Side-chain changes in a nanobody designed against a Bacillota transposase

The starting design was a 122-residue nanobody (VHH) that had no reliably predicted way of sitting on its target, a transposase from Bacillota, possibly just one domain of it. All structures and effects on binding were estimated by computer, and none was measured.

Target sequence: RCLVHIQRNICAKVRVSDRKEVANEFKEVYRSKSKEEAVTSLKKFIDKWKHKYPSMVKSLSNNDYLFTFYDYPESV

Starting nanobody: QVQLVESGGGSVQAGGSLRLSCAASGSIDGIKKLGWYRQAPGKQRELVAAIRSRGRIIYADFVKGRFTISRDNAKNTVYLQMNSLKPEDTAVYYCKASFLNIDSDEFFKRYWGQGTQVTVSS

Backbone model:
């Protein structure tokens, strides 16, 4: 199941059989305690899934949550 | 790699107007936010106005309707129309771009222009 809006958008681009794995692995990105940990987790997620789900991975570039997360503290 | 070039600065009397331009070039597809900052001598650099790629606009409180930010997506240029200028607006104005590209080794980066001087005489 998808727990947040971002995971729902990701899951819509992923086959049902992979959705739980994809959602759980993406959860590690927003549960990161630091930007460095979040960058590492996001890169690992992208490298694992980009060849199987290129459309899903590219959709992350348009995600407001990811931009706001990385733009912090300048995002208001 | 993104390059930002500001123009439109100059000297003007209080109450006057200036229009700043910032042209973005290079690998610009990842730009998510474009904005204007300013720095007066001896002061910290501060936000003036910014516009997100999805259109959200932010103004600093001191702007109070005097300045308008806009973007020409076809030219990848952001503008700052500054009206009712005050001597307190004297500063170097910098264009800033915030960039997100998940396919790049640098996922997130901020780019600054060289700055353009605005001088407002009483």
């Amino acid at each position: 199941r998808c727990l947040v809006h971002i995971q729902r958008n990701i899951c819509a681009k992923v086959r049902v059989s992979d959705r739980k794995e994809v959602a759980n692995e993406f959860k590690e990105v927003y549960r990161s305690k630091s930007k460095e940990e979040a960058v590492t987790s996001l890169k690992k997620f992208i490298d694992k899934w980009k060849h199987k789900y290129p459309s899903m991975v590219k959709s992350l570039s348009n995600n407001d949550y990811l931009f706001t997360f990385y733009d912090y503290p300048e995002s208001v | 790699q993104v390059q930002l070039v500001e123009s439109g600065g100059g000297s003007v009397q209080a109450g006057g107007s200036l229009r700043l331009s910032c042209a973005a070039s290079g690998s610009i597809d990842g730009i998510k936010k474009l904005g204007w900052y300013r720095q007066a001598p001896g002061k910290q650099r501060e936000l003036v106005a910014a516009i997100r790629s999805r259109g959200r606009i932010i103004y600093a409180d001191f702007v109070k309707g005097r300045f308008t930010i806009s973007r020409d997506n076809a030219k990848n240029t952001v503008y700052l129309q500054m009206n009712s200028l005050k001597p307190e607006d004297t500063a170097v104005y910098y264009c800033k771009a915030s960039f997100l590209n998940i396919d790049s080794d640098e996922f997130f980066k901020r780019y600054w222009g060289q700055g353009t001087q605005v001088t407002v005489s009483s």

Residues are numbered sequentially along each chain, without an antibody numbering scheme. Each variant carried one nanobody mutation and was compared with the current lead, initially the starting design.

1. R52Y, in CDR2, was predicted to diminish binding. It exchanged a flexible, positively charged side chain for a neutral aromatic one. Neither version settled convincingly on the target, so the loss could not be traced to a contact.

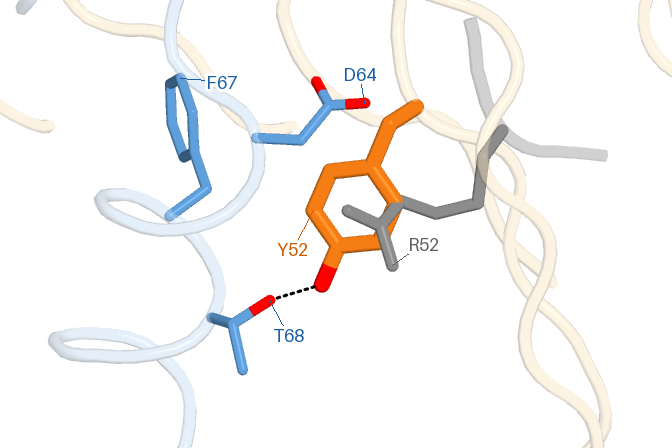
R52Y with target Asp64, Phe67 and Thr68, showing the old side chain in gray, the new one in orange and target residues in blue. Only one of the repeated predictions is pictured each time, with dashes for its possible hydrogen bonds; some don't hold up in repeat predictions, and the text doesn't count them.

2. F108D, in CDR3, gave a predicted loss. A hydrophobic ring became a short acidic group, which is costly to bury, but the placement remained too uncertain to say whether burial mattered.

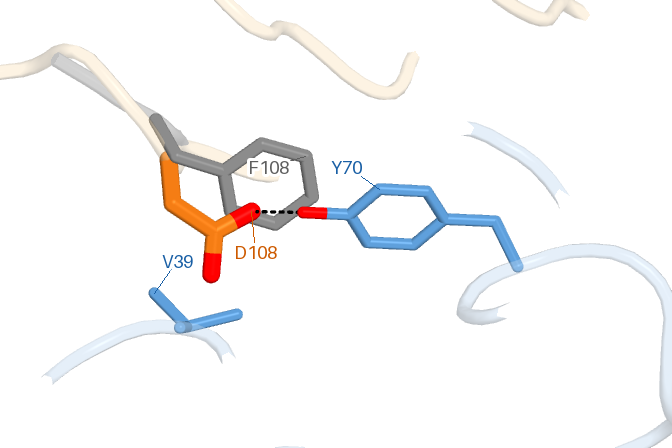
F108D with target Val39 and Tyr70, the old binder laid onto the new pose.

3. S98Y, also in CDR3, was predicted to bind worse. Tyrosine kept a hydroxyl group but needed much more room than serine, and the added surface yielded no dependable interface.

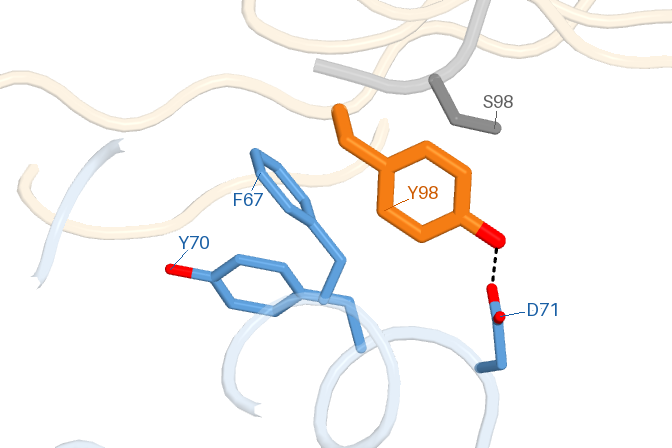
S98Y with target Phe67, Tyr70 and Asp71.

4. R110Q brought a predicted loss. This CDR3 position could still form hydrogen bonds but no longer salt bridges. With the binding mode unresolved, no partner for the missing charge could be assigned.

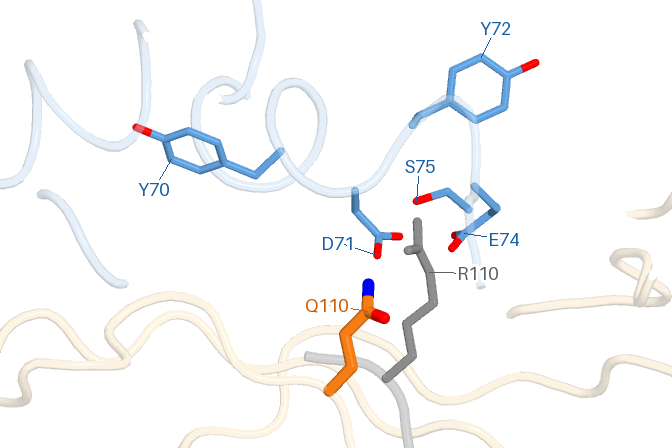
R110Q with target Tyr70, Asp71, Tyr72, Glu74 and Ser75.

5. K33R, in CDR1, was predicted to diminish binding. The positive charge was preserved on a broader, flatter group, and no trustworthy contacts were available to explain the difference.

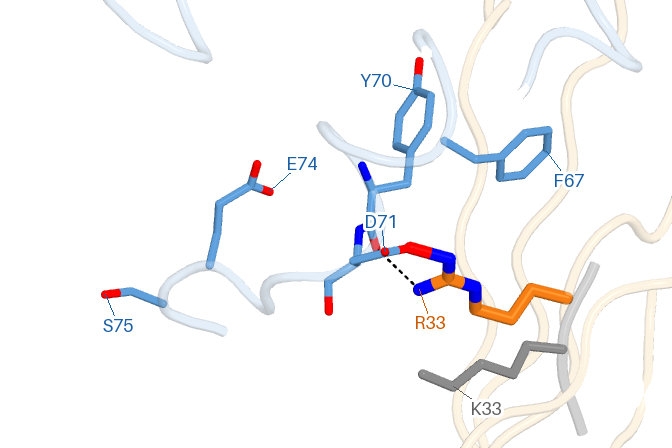
K33R with target Phe67, Tyr70, Asp71, Glu74 and Ser75.

6. With K32L, the nanobody was predicted to bind worse. This CDR1 side chain gave up its charge and its ability to donate hydrogen bonds, and the complex stayed poorly defined.

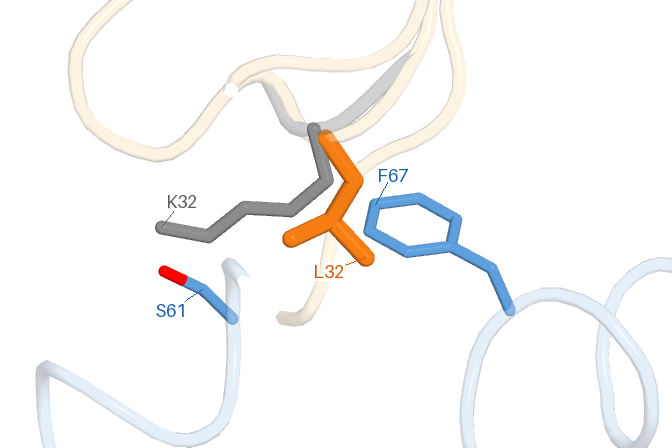
K32L with target Ser61 and Phe67, the old binder laid onto the new pose.

7. F107Y, in CDR3, produced a predicted loss. The only addition was a hydroxyl group, which made the ring longer and more polar. The nanobody's position was again too doubtful for a structural explanation.

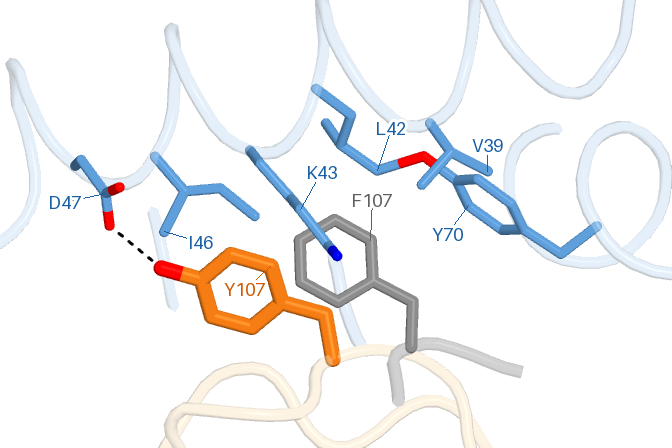
F107Y with target Val39, Leu42, Lys43, Ile46, Asp47 and Tyr70.

8. F108T was predicted to diminish binding. Threonine was small and polar but, unlike the aspartate tried earlier, uncharged. The negative charge was therefore probably not the whole reason for that earlier loss, although neither variant supplied reliable contacts.

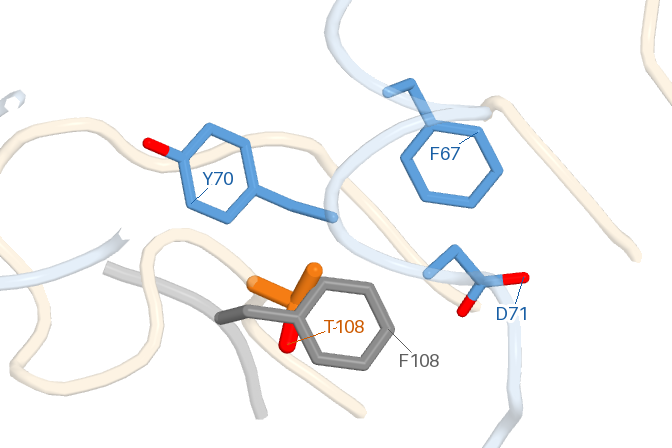
F108T with target Phe67, Tyr70 and Asp71.

9. F108W was predicted to bind worse. Enlarging the ring did not settle the complex. Smaller and larger replacements had now fallen short, suggesting that phenylalanine's particular size and shape suited position 108. The starting design remained the current lead.

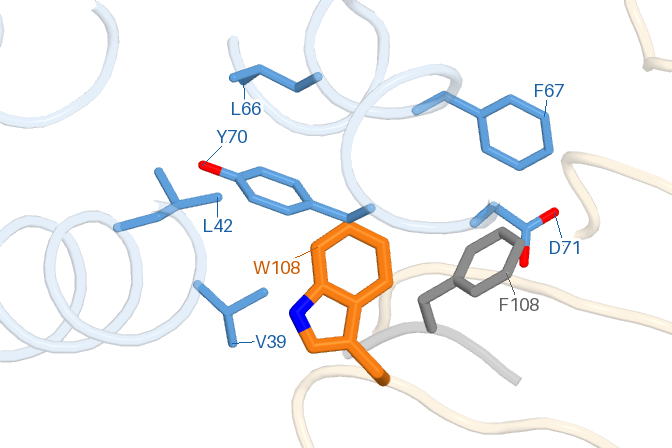
F108W with target Val39, Leu42, Leu66, Phe67, Tyr70 and Asp71.

10. F107L was predicted to boost binding greatly, and the variant became the current lead. Where Phe107 had no assignable partners, the nanobody now took up a defined position, with Leu107 resting against target Val39, Leu42 and Tyr70. These helical residues offered a hydrophobic surface well suited to a nonpolar side chain. Since both phenylalanine and tyrosine fared worse, the site probably accommodated a compact, branched group more readily than a rigid ring.

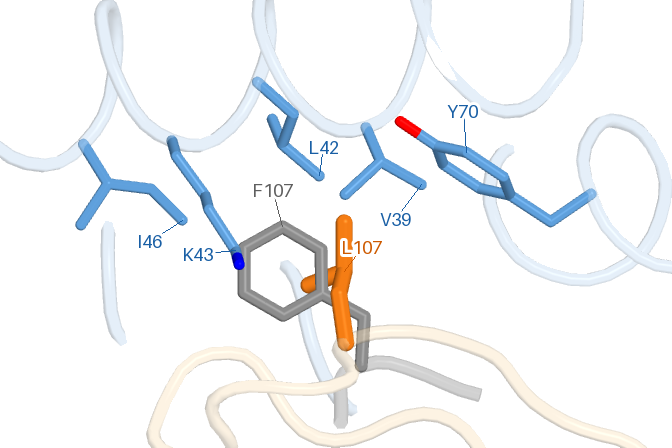
F107L with target Val39, Leu42, Lys43, Ile46 and Tyr70.

11. K32V caused a large predicted loss. In the current lead, Lys32 formed hydrogen bonds to the backbone of target Ser61 and to Asn62, and lay against Phe67. Lysine could serve both roles because it carries an amino group at the end of a long hydrocarbon stem. Valine had neither the reach nor the donor, and the nanobody no longer held a definite position, suggesting that these contacts helped to anchor it.

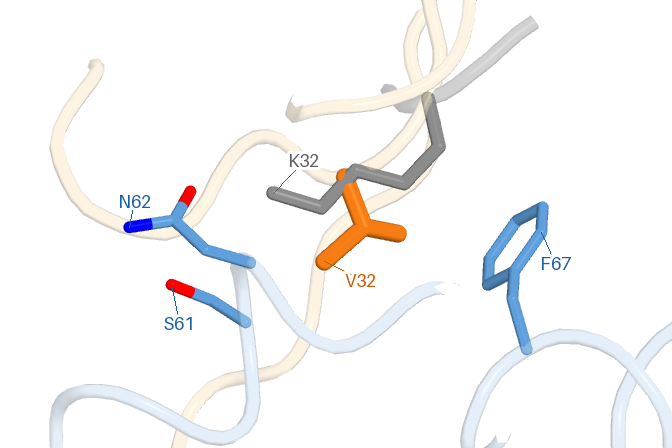
K32V with target Ser61, Asn62 and Phe67.

12. S53K, in CDR2, left predicted binding essentially unchanged and was not carried forward. Neither serine nor lysine touched the target consistently. The extra length and charge were apparently tolerated because the position lay outside the contact surface, where they also had nothing to contribute.

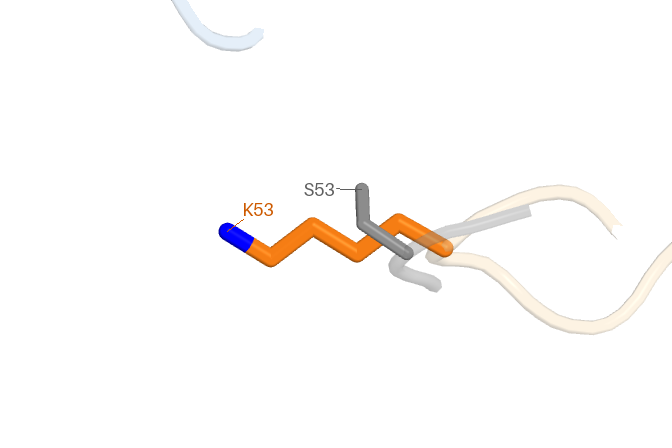
S53K, with no target residue close enough to be drawn.

13. K32F was predicted to bind worse. Phe32 lay against target Ser61, Phe67 and Tyr70, but could not make the lysine's hydrogen bonds, and the nanobody shifted. Its Arg52 traded a salt bridge with target Asp64 for packing and a hydrogen bond to that residue's backbone, while its Ser53 found the backbone of target Ser61. Nanobody Lys33 lost contact with target Phe67, and nanobody Lys96 lost its salt bridge to target Glu74. The ring's packing seemed to compensate only partly for the missing polar anchor.

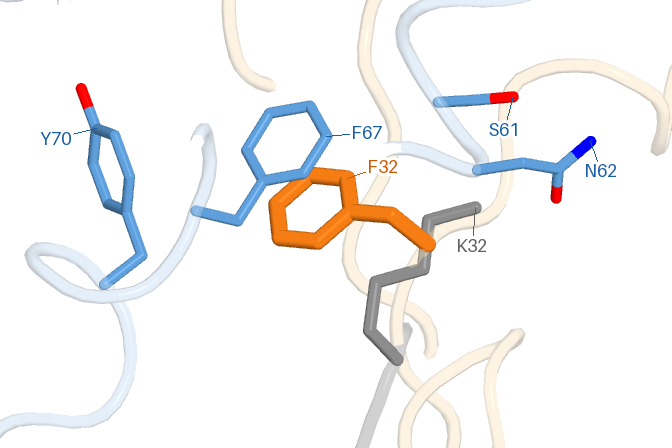
K32F with target Ser61, Asn62, Phe67 and Tyr70.

14. K32L, now made in the lead carrying Leu107, was predicted to diminish binding sharply. The lysine's hydrogen bonds to target Ser61 and Asn62 were no longer possible, and the placement became uncertain. The drop exceeded that in the starting design, perhaps because there was now an organized interface to lose. Valine, leucine and phenylalanine had all done worse than lysine, pointing to a need for its polar tip.

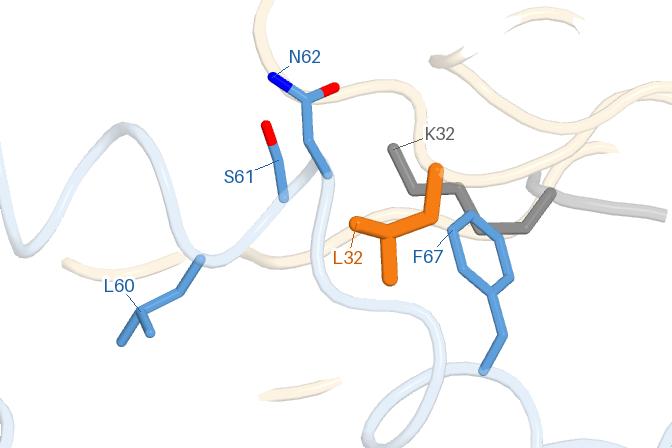
K32L with target Leu60, Ser61, Asn62 and Phe67.

15. L100M, in CDR3, resulted in a predicted loss. Leu100 had rested on target Phe67, and the longer methionine kept that contact while also reaching Ser61. Further along the loop, however, nanobody Phe108 drew away from target Asp71, and nanobody Arg110 lost its salt bridge to Asp71 and its hydrogen bond to that residue's backbone. Those losses plausibly outweighed the small local addition, and Leu100 was retained.

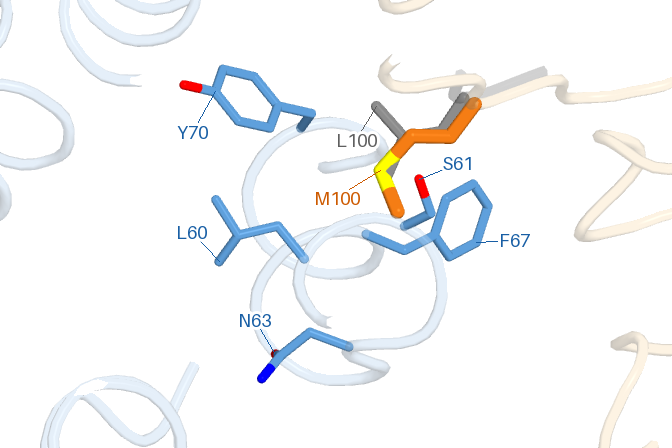
L100M with target Leu60, Ser61, Asn63, Phe67 and Tyr70.

16. I102V, in CDR3, was predicted to boost binding and was adopted into the current lead. Ile102 had touched target Ile46, Val57, Lys58, Leu60 and Ser61. Valine, shorter by one carbon, kept the hydrophobic partners Ile46, Val57 and Leu60, along with the hydrogen bond from its backbone to Ser61, but no longer leaned on Lys58 or Ser61. Nanobody Leu100 gained contact with target Ser61, whereas nanobody Arg110 lost its packing and salt bridge with target Glu74. The contacts alone did not explain the gain, though the smaller side chain may have let the loop seat more comfortably.

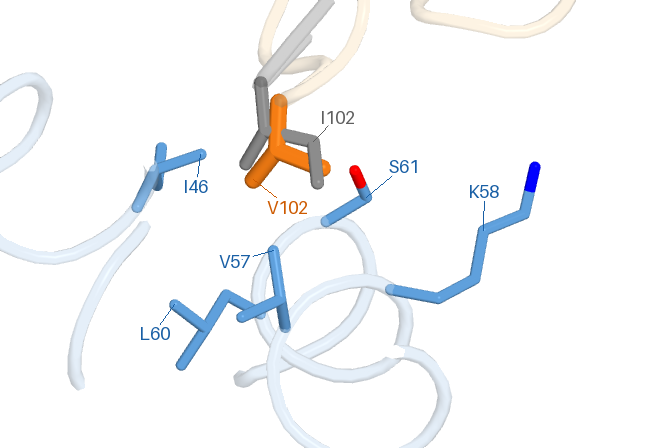
I102V with target Ile46, Val57, Lys58, Leu60 and Ser61.

17. L100F gave a predicted gain and was carried forward. Leucine had reached only target Ser61 and Phe67, while phenylalanine also met Leu42, Leu66 and Tyr70. In addition, nanobody Asn101 formed a hydrogen bond to target Ser61, and nanobody Ile58 and Arg110 came to rest against target Val76 and Glu74, respectively. A broad, rigid ring probably filled the space among these aliphatic and aromatic helix residues better than leucine or the slender, flexible methionine.

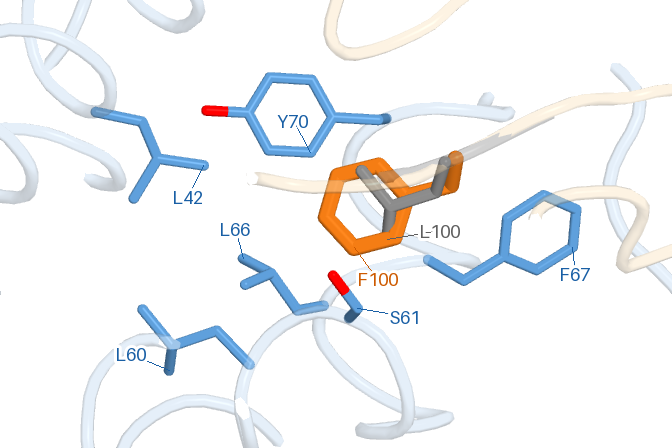
L100F with target Leu42, Leu60, Ser61, Leu66, Phe67 and Tyr70.

The best design combined F107L, I102V and L100F, all in CDR3. It was predicted to bind far better than the starting design, although confidence in its modelled interface was only moderate.

Final nanobody: QVQLVESGGGSVQAGGSLRLSCAASGSIDGIKKLGWYRQAPGKQRELVAAIRSRGRIIYADFVKGRFTISRDNAKNTVYLQMNSLKPEDTAVYYCKASFFNVDSDELFKRYWGQGTQVTVSS

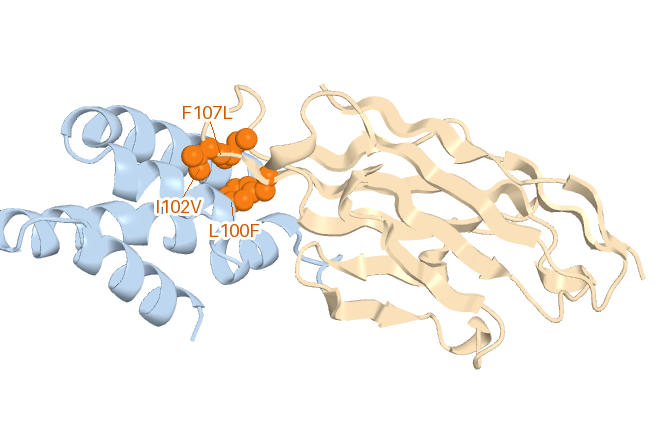
The final complex, with the target in pale blue, the nanobody in pale orange and the side chains changed by L100F, I102V and F107L as orange spheres.

Overall, the predictions favored a binder that covered the target's hydrophobic helical surface with side chains sized to each site. Nanobody position 107 suited leucine against target Val39, Leu42 and Tyr70, and position 102 suited the small, branched valine against target Ile46, Val57 and Leu60. Position 100 had room for an aromatic ring among target Leu42, Leu66, Phe67 and Tyr70. Phenylalanine was also preferred at position 108, beside target Tyr70 and Asp71.

Around this core, the predictions favored polar and positively charged groups. Nanobody Lys32 supplied a long hydrogen-bond donor for target Ser61 and Asn62. In the final model, target Asp64 formed salt bridges with nanobody Arg52 and Arg54, target Asp71 with nanobody Lys33 and Arg110, and target Glu74, in a loop, with nanobody Lys96 and Arg110. The small nanobody Ser98 also hydrogen-bonded to target Asp71. These pairings may account for the early predicted losses at positions 52, 98 and 110, though those arose before the complex was well defined.

The predictions argued most strongly against nonpolar residues at position 32 and aromatic rings at 107. They also disfavored methionine at 100, tyrosine at 98, arginine at 33, removal of the charge at 52 or 110, and each replacement tried for Phe108, while added charge at the non-contacting position 53 offered no advantage.